Changing a minibinder for a winged helix-turn-helix regulator

The target is a winged helix-turn-helix transcriptional regulator from an unclassified Embleya, possibly one domain of the protein.

Target sequence: MEEGTSKEPTLCTSNHDYDAHQWDVREGCEVRQILDRVADKWSLLVIAILESRTLRFTELRRAIDGISQRMLTVTLRQLERDGLVRRTVYPVVPPRVDYALTPMGTTLHTTIRSLITWTEEHQEQIARARAEYDARADADADARLASAGL

Starting binder: MPPLISPRRKRALMRAARRYSRRARRLRRRGRREAAARVRDRLGDLVGVAMILGAPNDAEFDELDRLTA

This is the structural model for those sequences.
């Protein structure tokens, strides 16, 4: 069985010929699932805030502006299911629950940091591009109103 | 996802959260802003435990959200 000896059984594999389409359409593809975490801002923020920290639910909620308690619960479950965070339950009254990155979650944090650095380095360039786009859109709209006599 | 605490313990947590909410409101009315903030932090912890361990239904989620608003 030639396929059984490959490094690419049911898992997503990278190879010399990059093909993001395979990652997007394959069911159960772990590469796609992790890319979904990076594309999900709530997951990204949880991973960033847990850098070298163990935090309780309410501390995470407070640190992430705008997240609802329902969304934080869903986000933490997804990250735990993916092996990126771990939950520690203390059997006291009332029970206490802490969250921290796993070792794998810490390696993903390093990758996410590089994306944040790129964004910080390009913020002014992006802001200028937005302003130029918005100015052209406004001028086009004004020209159309003027030709209609409005 | 199954709850990690009994229905009885979840109800006790909800009752405690209601008490803390009322206490924080009373402290704010008296001008005790720092004390009210500490009670709200404790309320947030209780609400977080109920969310994570209690598997709340939609009505319970809504109540917990109201208590921490």

All structures and binding effects here are model predictions, and experiments might show something different.

1. Problem: With the starting binder as the reference, the best design so far, what does L53F in helix 2 do? Solution: Predicted binding is reduced, and the change is dropped. Leu53 rests against the target's Val89, Pro95 and Val97, whereas the mutant cannot be placed reliably. A rigid aromatic ring may fit this nonpolar patch less well than leucine.

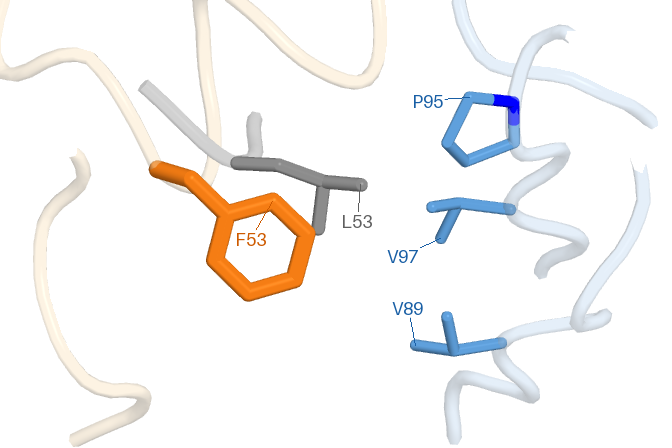
L53F by target Val89, Pro95 and Val97, with the old side chain gray, the new one orange and target residues blue. These views use one predicted model apiece and draw its polar contacts as dashes; some don't hold up in repeat predictions, and the text doesn't count them.

2. Problem: How does G48M in helix 2 compare with the reference? Solution: Predicted affinity decreases. Gly48 only grazes the target's Phe57, and with methionine the model finds no dependable binding arrangement. The helix may lie too close to the target here to admit a long side chain.

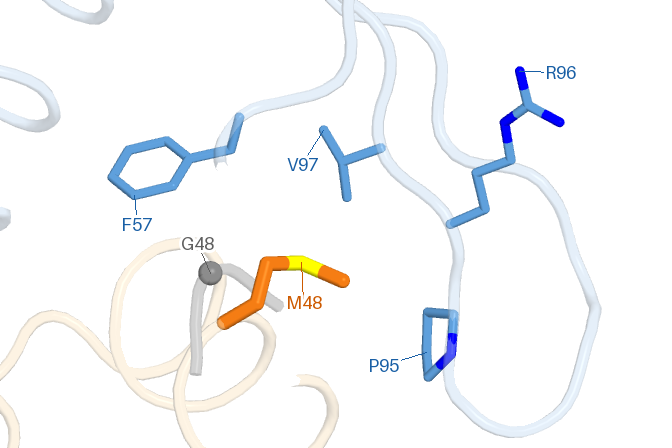
G48M with target Phe57, Pro95, Arg96 and Val97.

3. Problem: What follows from D65S in helix 3? Solution: The modelled interface deteriorates. Asp65 hydrogen-bonds to the target's Gln69, while the mutant's position is uncertain. Serine can also form hydrogen bonds, but it is shorter and uncharged, and either difference could matter.

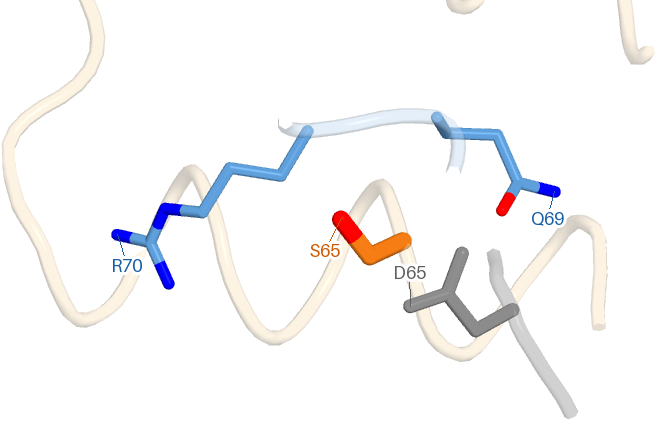
D65S with target Gln69 and Arg70.

4. Problem: What happens when V49I adds a carbon to a helix 2 side chain? Solution: Predicted binding is reduced. Val49 lies against the target's Pro95, and the isoleucine mutant has no trustworthy placement. Both residues are nonpolar and beta-branched, which suggests a tight limit on size.

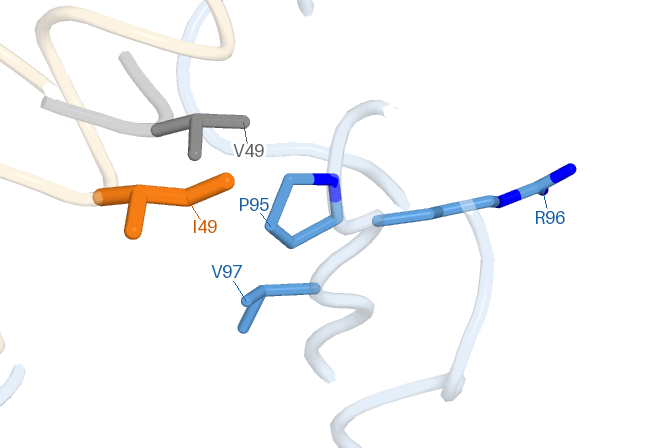
V49I with target Pro95, Arg96 and Val97.

5. Problem: What is the effect of D45N in helix 2? Solution: The mutant's predicted affinity decreases. Asp45 forms a salt bridge with the target's Arg56 and touches Thr58, but the mutant does not dock convincingly. Asparagine keeps roughly the same shape, so the missing negative charge is the likely cause.

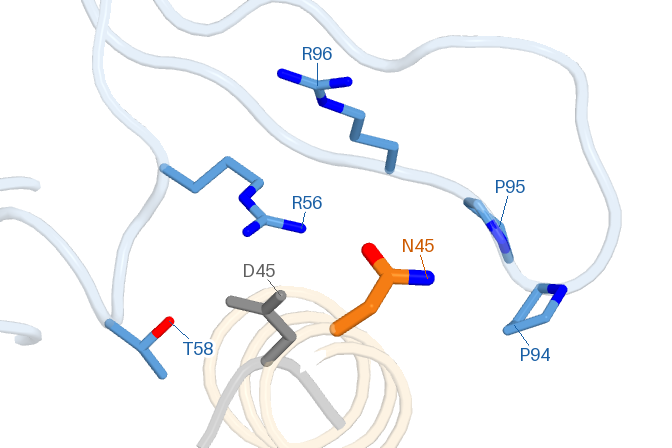
D45N with target Arg56, Thr58, Pro94, Pro95 and Arg96.

6. Problem: How does G48K/I52L/L53Y, all in helix 2, fare? Solution: The modelled interface deteriorates, and none of the changes is kept. In the reference, Gly48 skims the target's Phe57, Ile52 meets Phe57 and Val97, and Leu53 covers Val89, Pro95 and Val97. The mutant's placement is unreliable. Added bulk at 48 and 53 is a plausible cause, but the three effects cannot be separated.

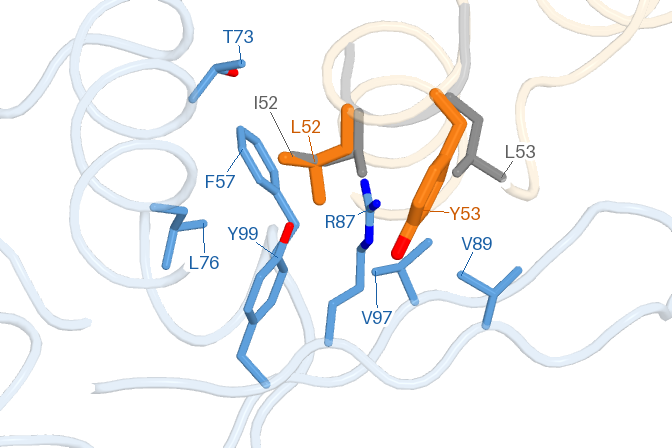
I52L and L53Y, overlaid on the earlier design's pose, with target Phe57, Thr73, Leu76, Arg87, Val89, Val97 and Tyr99.

7. Problem: What does M51Y in helix 2 do? Solution: Predicted affinity decreases. Met51 leans on the target's Gln69, and with tyrosine no clear complex emerges. The broad, stiff ring may not fit a space that suits an aliphatic chain.

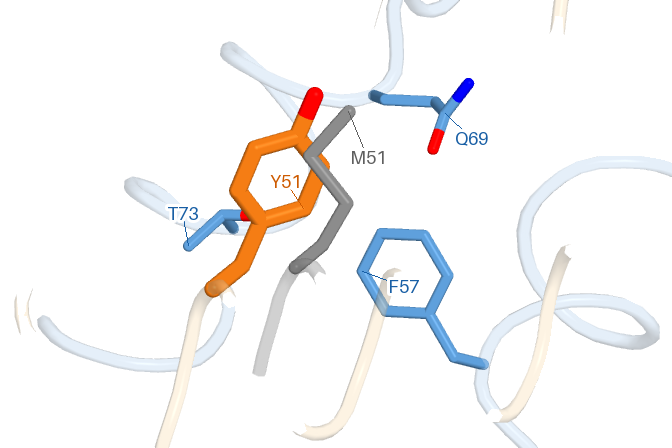
M51Y with target Phe57, Gln69 and Thr73.

8. Problem: How does the binder respond to V47H in helix 2? Solution: Its predicted binding is reduced. Val47 makes only glancing contact with the target's Gln69, yet the mutant cannot be positioned with confidence. So small a contact does not explain the result, though histidine might disturb the binder's own packing.

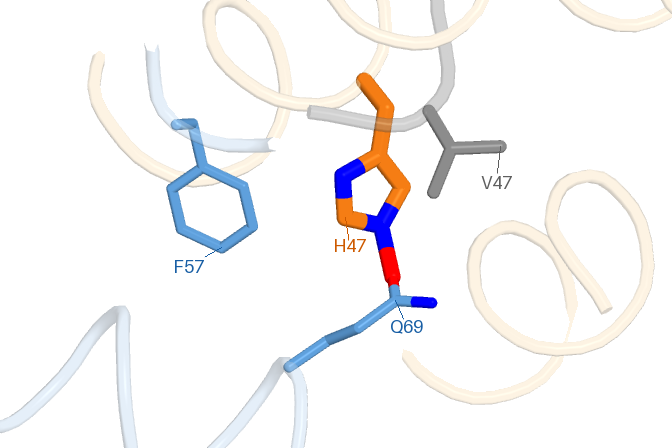
V47H with target Phe57 and Gln69.

9. Problem: What comes of G48W in helix 2? Solution: The modelled interface deteriorates, so the starting binder remains the reference. Tryptophan replaces a glycine that just reaches the target's Phe57, and the binding arrangement becomes uncertain. Together with the methionine and lysine mutants, this suggests little room at position 48.

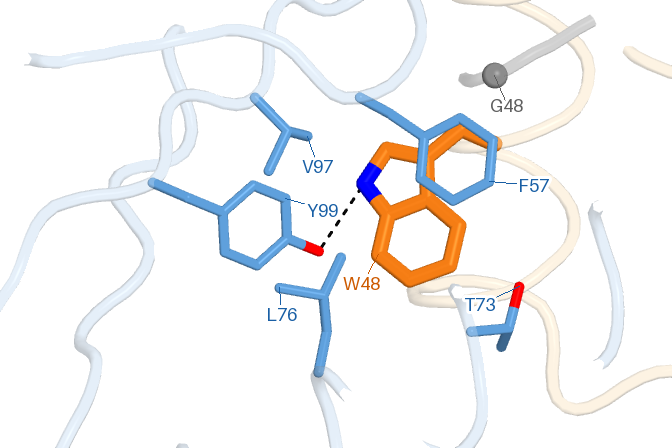
G48W with target Phe57, Thr73, Leu76, Val97 and Tyr99.

10. Problem: What does M1L/R33H/L46V do, changing the N-terminal loop and helix 2? Solution: Predicted affinity increases greatly, and this mutant becomes the reference. Leu1 keeps methionine's contact with the target's Arg77, Val46 keeps leucine's with Pro94, and neither residue at 33 touches the target steadily. Elsewhere, the binder's Pro2 gains a backbone hydrogen bond to Arg77, and Ile52 now reaches the target's Leu76 and Tyr99. The smaller valine may let the helix settle closer, but no single change can be credited.

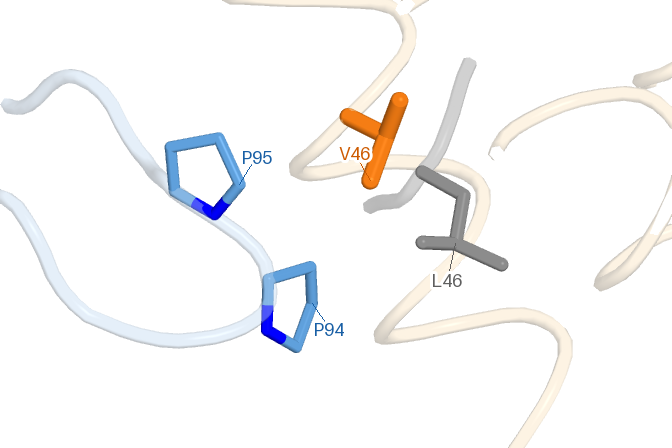
L46V with target Pro94 and Pro95.

11. Problem: How does M51L in helix 2 compare with this reference? Solution: Predicted binding is improved, and the change is carried forward. Met51 here touches the target's Phe57, Gln69 and Thr73. Leu51 keeps the first two and gains a backbone hydrogen bond to Arg77, while the binder's Pro2 loses its own. Compact, helix-friendly leucine may fit better than either flexible methionine or bulky tyrosine.

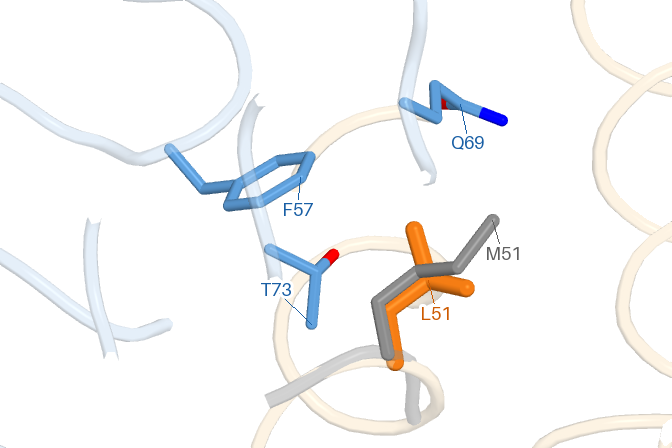
M51L with target Phe57, Gln69 and Thr73.

12. Problem: What is the result of V46P in helix 2? Solution: Predicted affinity decreases sharply, so Val46 stays. Proline still touches the target's Pro94, as valine does, but the binder's Arg42 loses contact with that residue. Lacking a backbone NH, proline probably distorts the helix that presents both side chains.

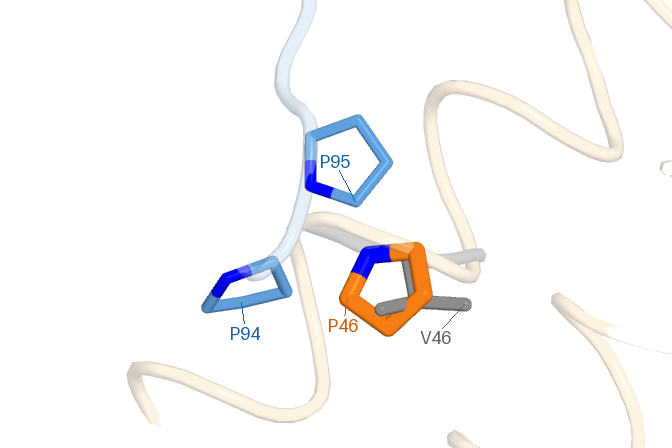
V46P with target Pro94 and Pro95.

13. Problem: How does V49E/L53V/D65N, across helices 2 and 3, fare? Solution: The modelled interface deteriorates badly, and the reference stands. In the reference, Val49 contacts the target's Pro95, Arg96 and Val97, Leu53 contacts Arg87 and Val89, and Asp65 hydrogen-bonds to Gln69. The mutant has no reliable placement. Putting a charge on a largely nonpolar patch, shortening the leucine and neutralizing the aspartate could each contribute.

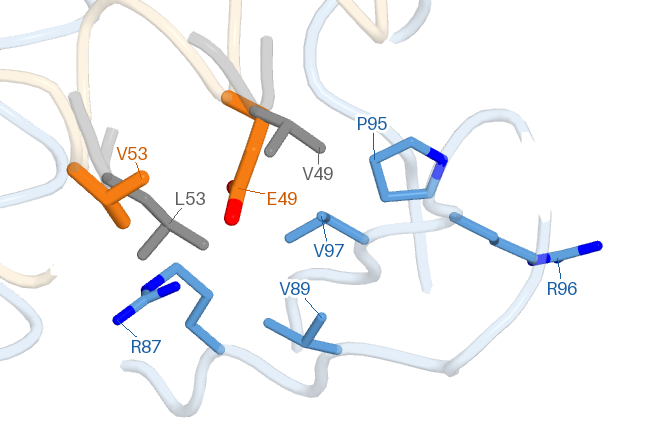
V49E and L53V with target Arg87, Val89, Pro95, Arg96 and Val97.

14. Problem: What happens with R42Q in helix 2? Solution: Predicted affinity increases, making this mutant the reference. Glutamine, like arginine, lies against the target's Pro94. The backbone hydrogen bond to the target's Arg77 returns from Leu51 to Pro2, and the binder's Leu13 loses contact with the target's Pro95. These shifts do not clearly explain the gain. Shedding a positive charge near an arginine-rich surface, while keeping a long side chain, may help.

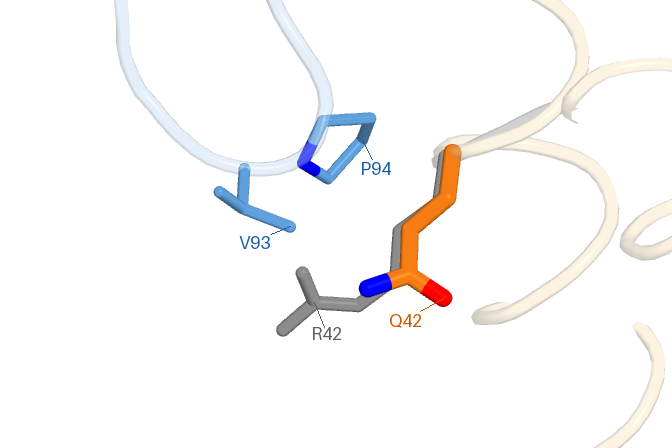
R42Q with target Val93 and Pro94.

15. Problem: What does V46L/V49I/L53F in helix 2 do? Solution: Predicted binding is greatly reduced, and all three changes are discarded. Leu46 only brushes the target's Pro94 and Pro95, where valine sits firmly on Pro94. Ile49 keeps Pro95 but trades Arg96 for Val97, and Phe53 keeps Arg87 but trades Val89 for Val97. The binder also loses the Asp41 salt bridge to Arg56 and the contacts of Tyr20 with Pro94 and Asp45 with Arg96. Together, the larger side chains seem to shift the helix.

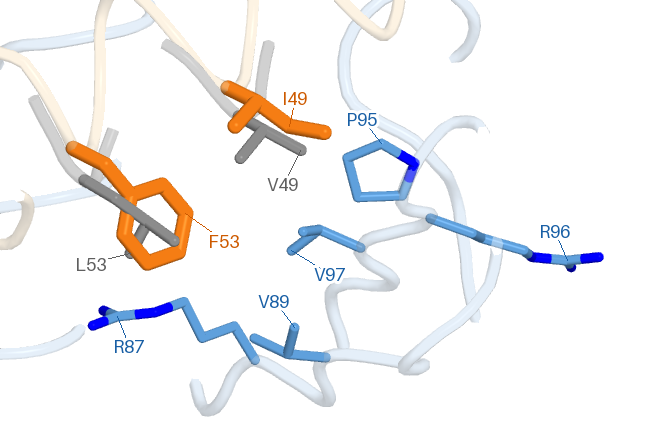
V49I and L53F with target Arg87, Val89, Pro95, Arg96 and Val97.

16. Problem: What follows from L4F/L51I/T68V, in the N-terminal loop and helices 2 and 3? Solution: Predicted affinity decreases steeply, so the reference is retained. In it, Leu4 grazes the target's Arg87, Leu51 meets Phe57 and Gln69, and Thr68 hydrogen-bonds to Gln69. The model cannot settle on a complex for the mutant. Valine lacks threonine's hydroxyl and isoleucine branches closer to the backbone than leucine, but no change is tested alone.

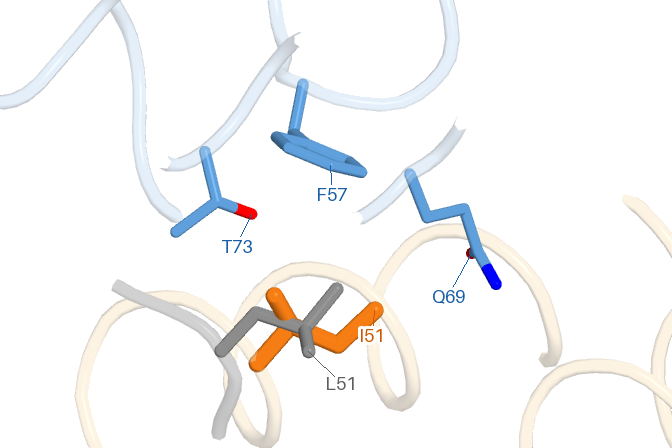
L51I with target Phe57, Gln69 and Thr73.

17. Problem: What is the effect of Q42V in helix 2? Solution: The modelled interface deteriorates markedly, and Gln42 stays. Both residues touch the target's Pro94, so the contacts offer no explanation. Valine is also uncharged, so neutrality alone is not enough. Glutamine's length, polarity or stronger preference for helices may matter.

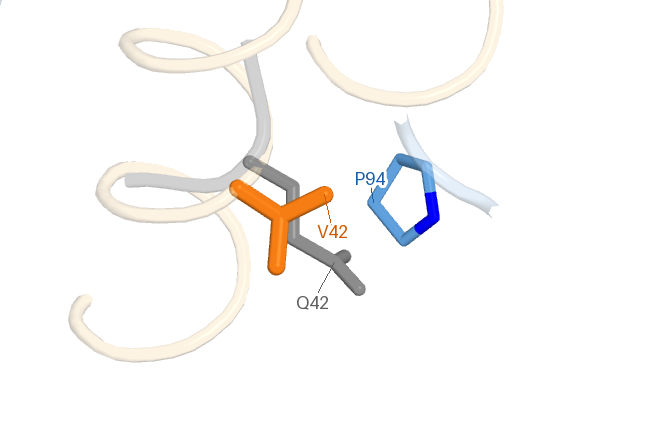
Q42V with target Pro94.

18. Problem: How does L1W at the N-terminus compare? Solution: Predicted binding is essentially unchanged, and Leu1 is kept. Tryptophan rests on the target's Arg77 just as leucine does. The chain end probably has room for a large ring but gains little from it.

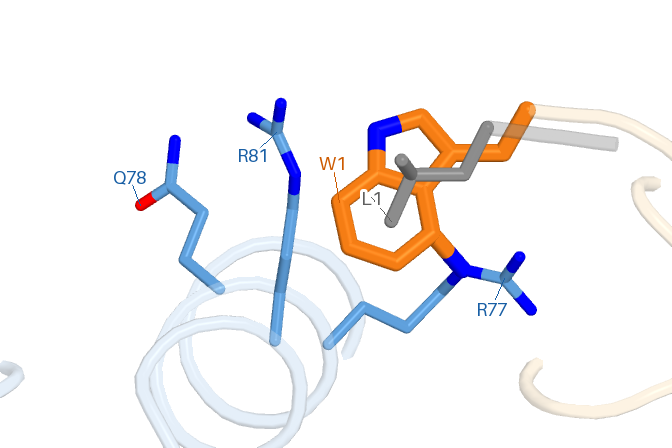
L1W with target Arg77, Gln78 and Arg81.

19. Problem: What does D41L in helix 2 do? Solution: Predicted affinity stays about the same, and the reference keeps Asp41. Aspartate forms salt bridges with the target's Arg56 and Arg62, whereas leucine makes only faint contact with Arg62. These bridges appear dispensable, perhaps because water competes for them and the binder's Asp45 can also pair with Arg56.

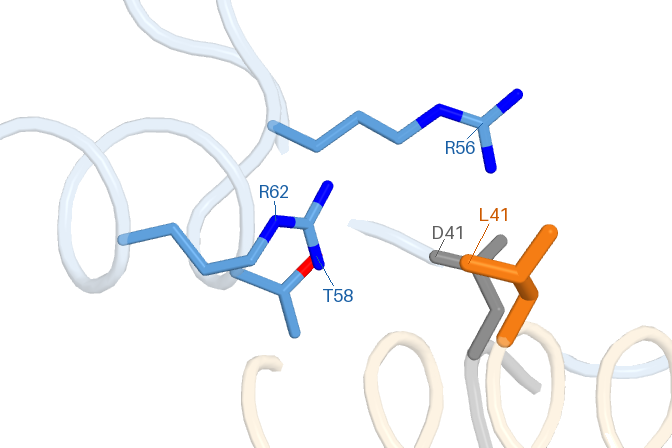
D41L with target Arg56, Thr58 and Arg62.

The best design overall is mutant 14, carrying M1L/R33H/R42Q/L46V/M51L. Its interface is modelled with confidence, and its predicted binding is greatly improved over the start.

Final binder: LPPLISPRRKRALMRAARRYSRRARRLRRRGRHEAAARVRDQLGDVVGVALILGAPNDAEFDELDRLTA

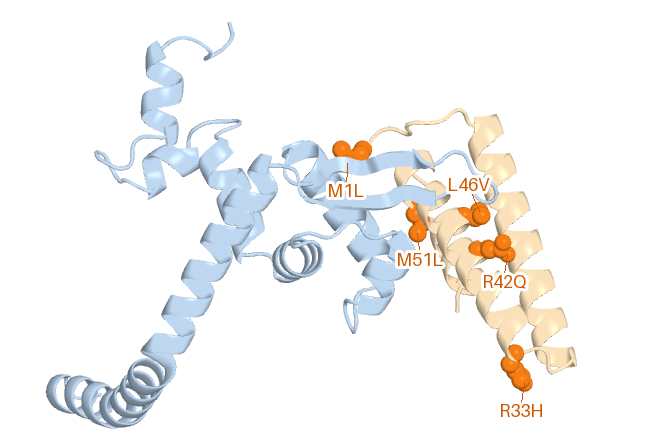
The final complex, with the target pale blue, the binder pale orange and side chains that differ from the start as orange spheres.

The predictions favor a closely fitted helix 2 with modest aliphatic side chains. The binder's Val46 and Val49 cover the target's Pro94, Pro95 and Arg96, and Leu53 meets Arg87 and Val89. Leu51 lies against the target's Phe57 and Gln69, Ile52 reaches Phe57, Thr73, Leu76 and Tyr99, and Gly48 seems to leave needed room.

Around this core, they favor glutamine at binder position 42, a negative charge at 45 facing the target's Arg56, and aspartate at 65 bonding to Gln69. The binder's Thr68 also bonds to Gln69, and Asp58 and Phe61 engage Arg70, though none of these three is tested alone. Positions 1 and 41 are more tolerant. The predictions argue against large side chains at 48, aromatic rings at 51 or 53, histidine at 47, isoleucine at 49, proline at 46 and valine at 42.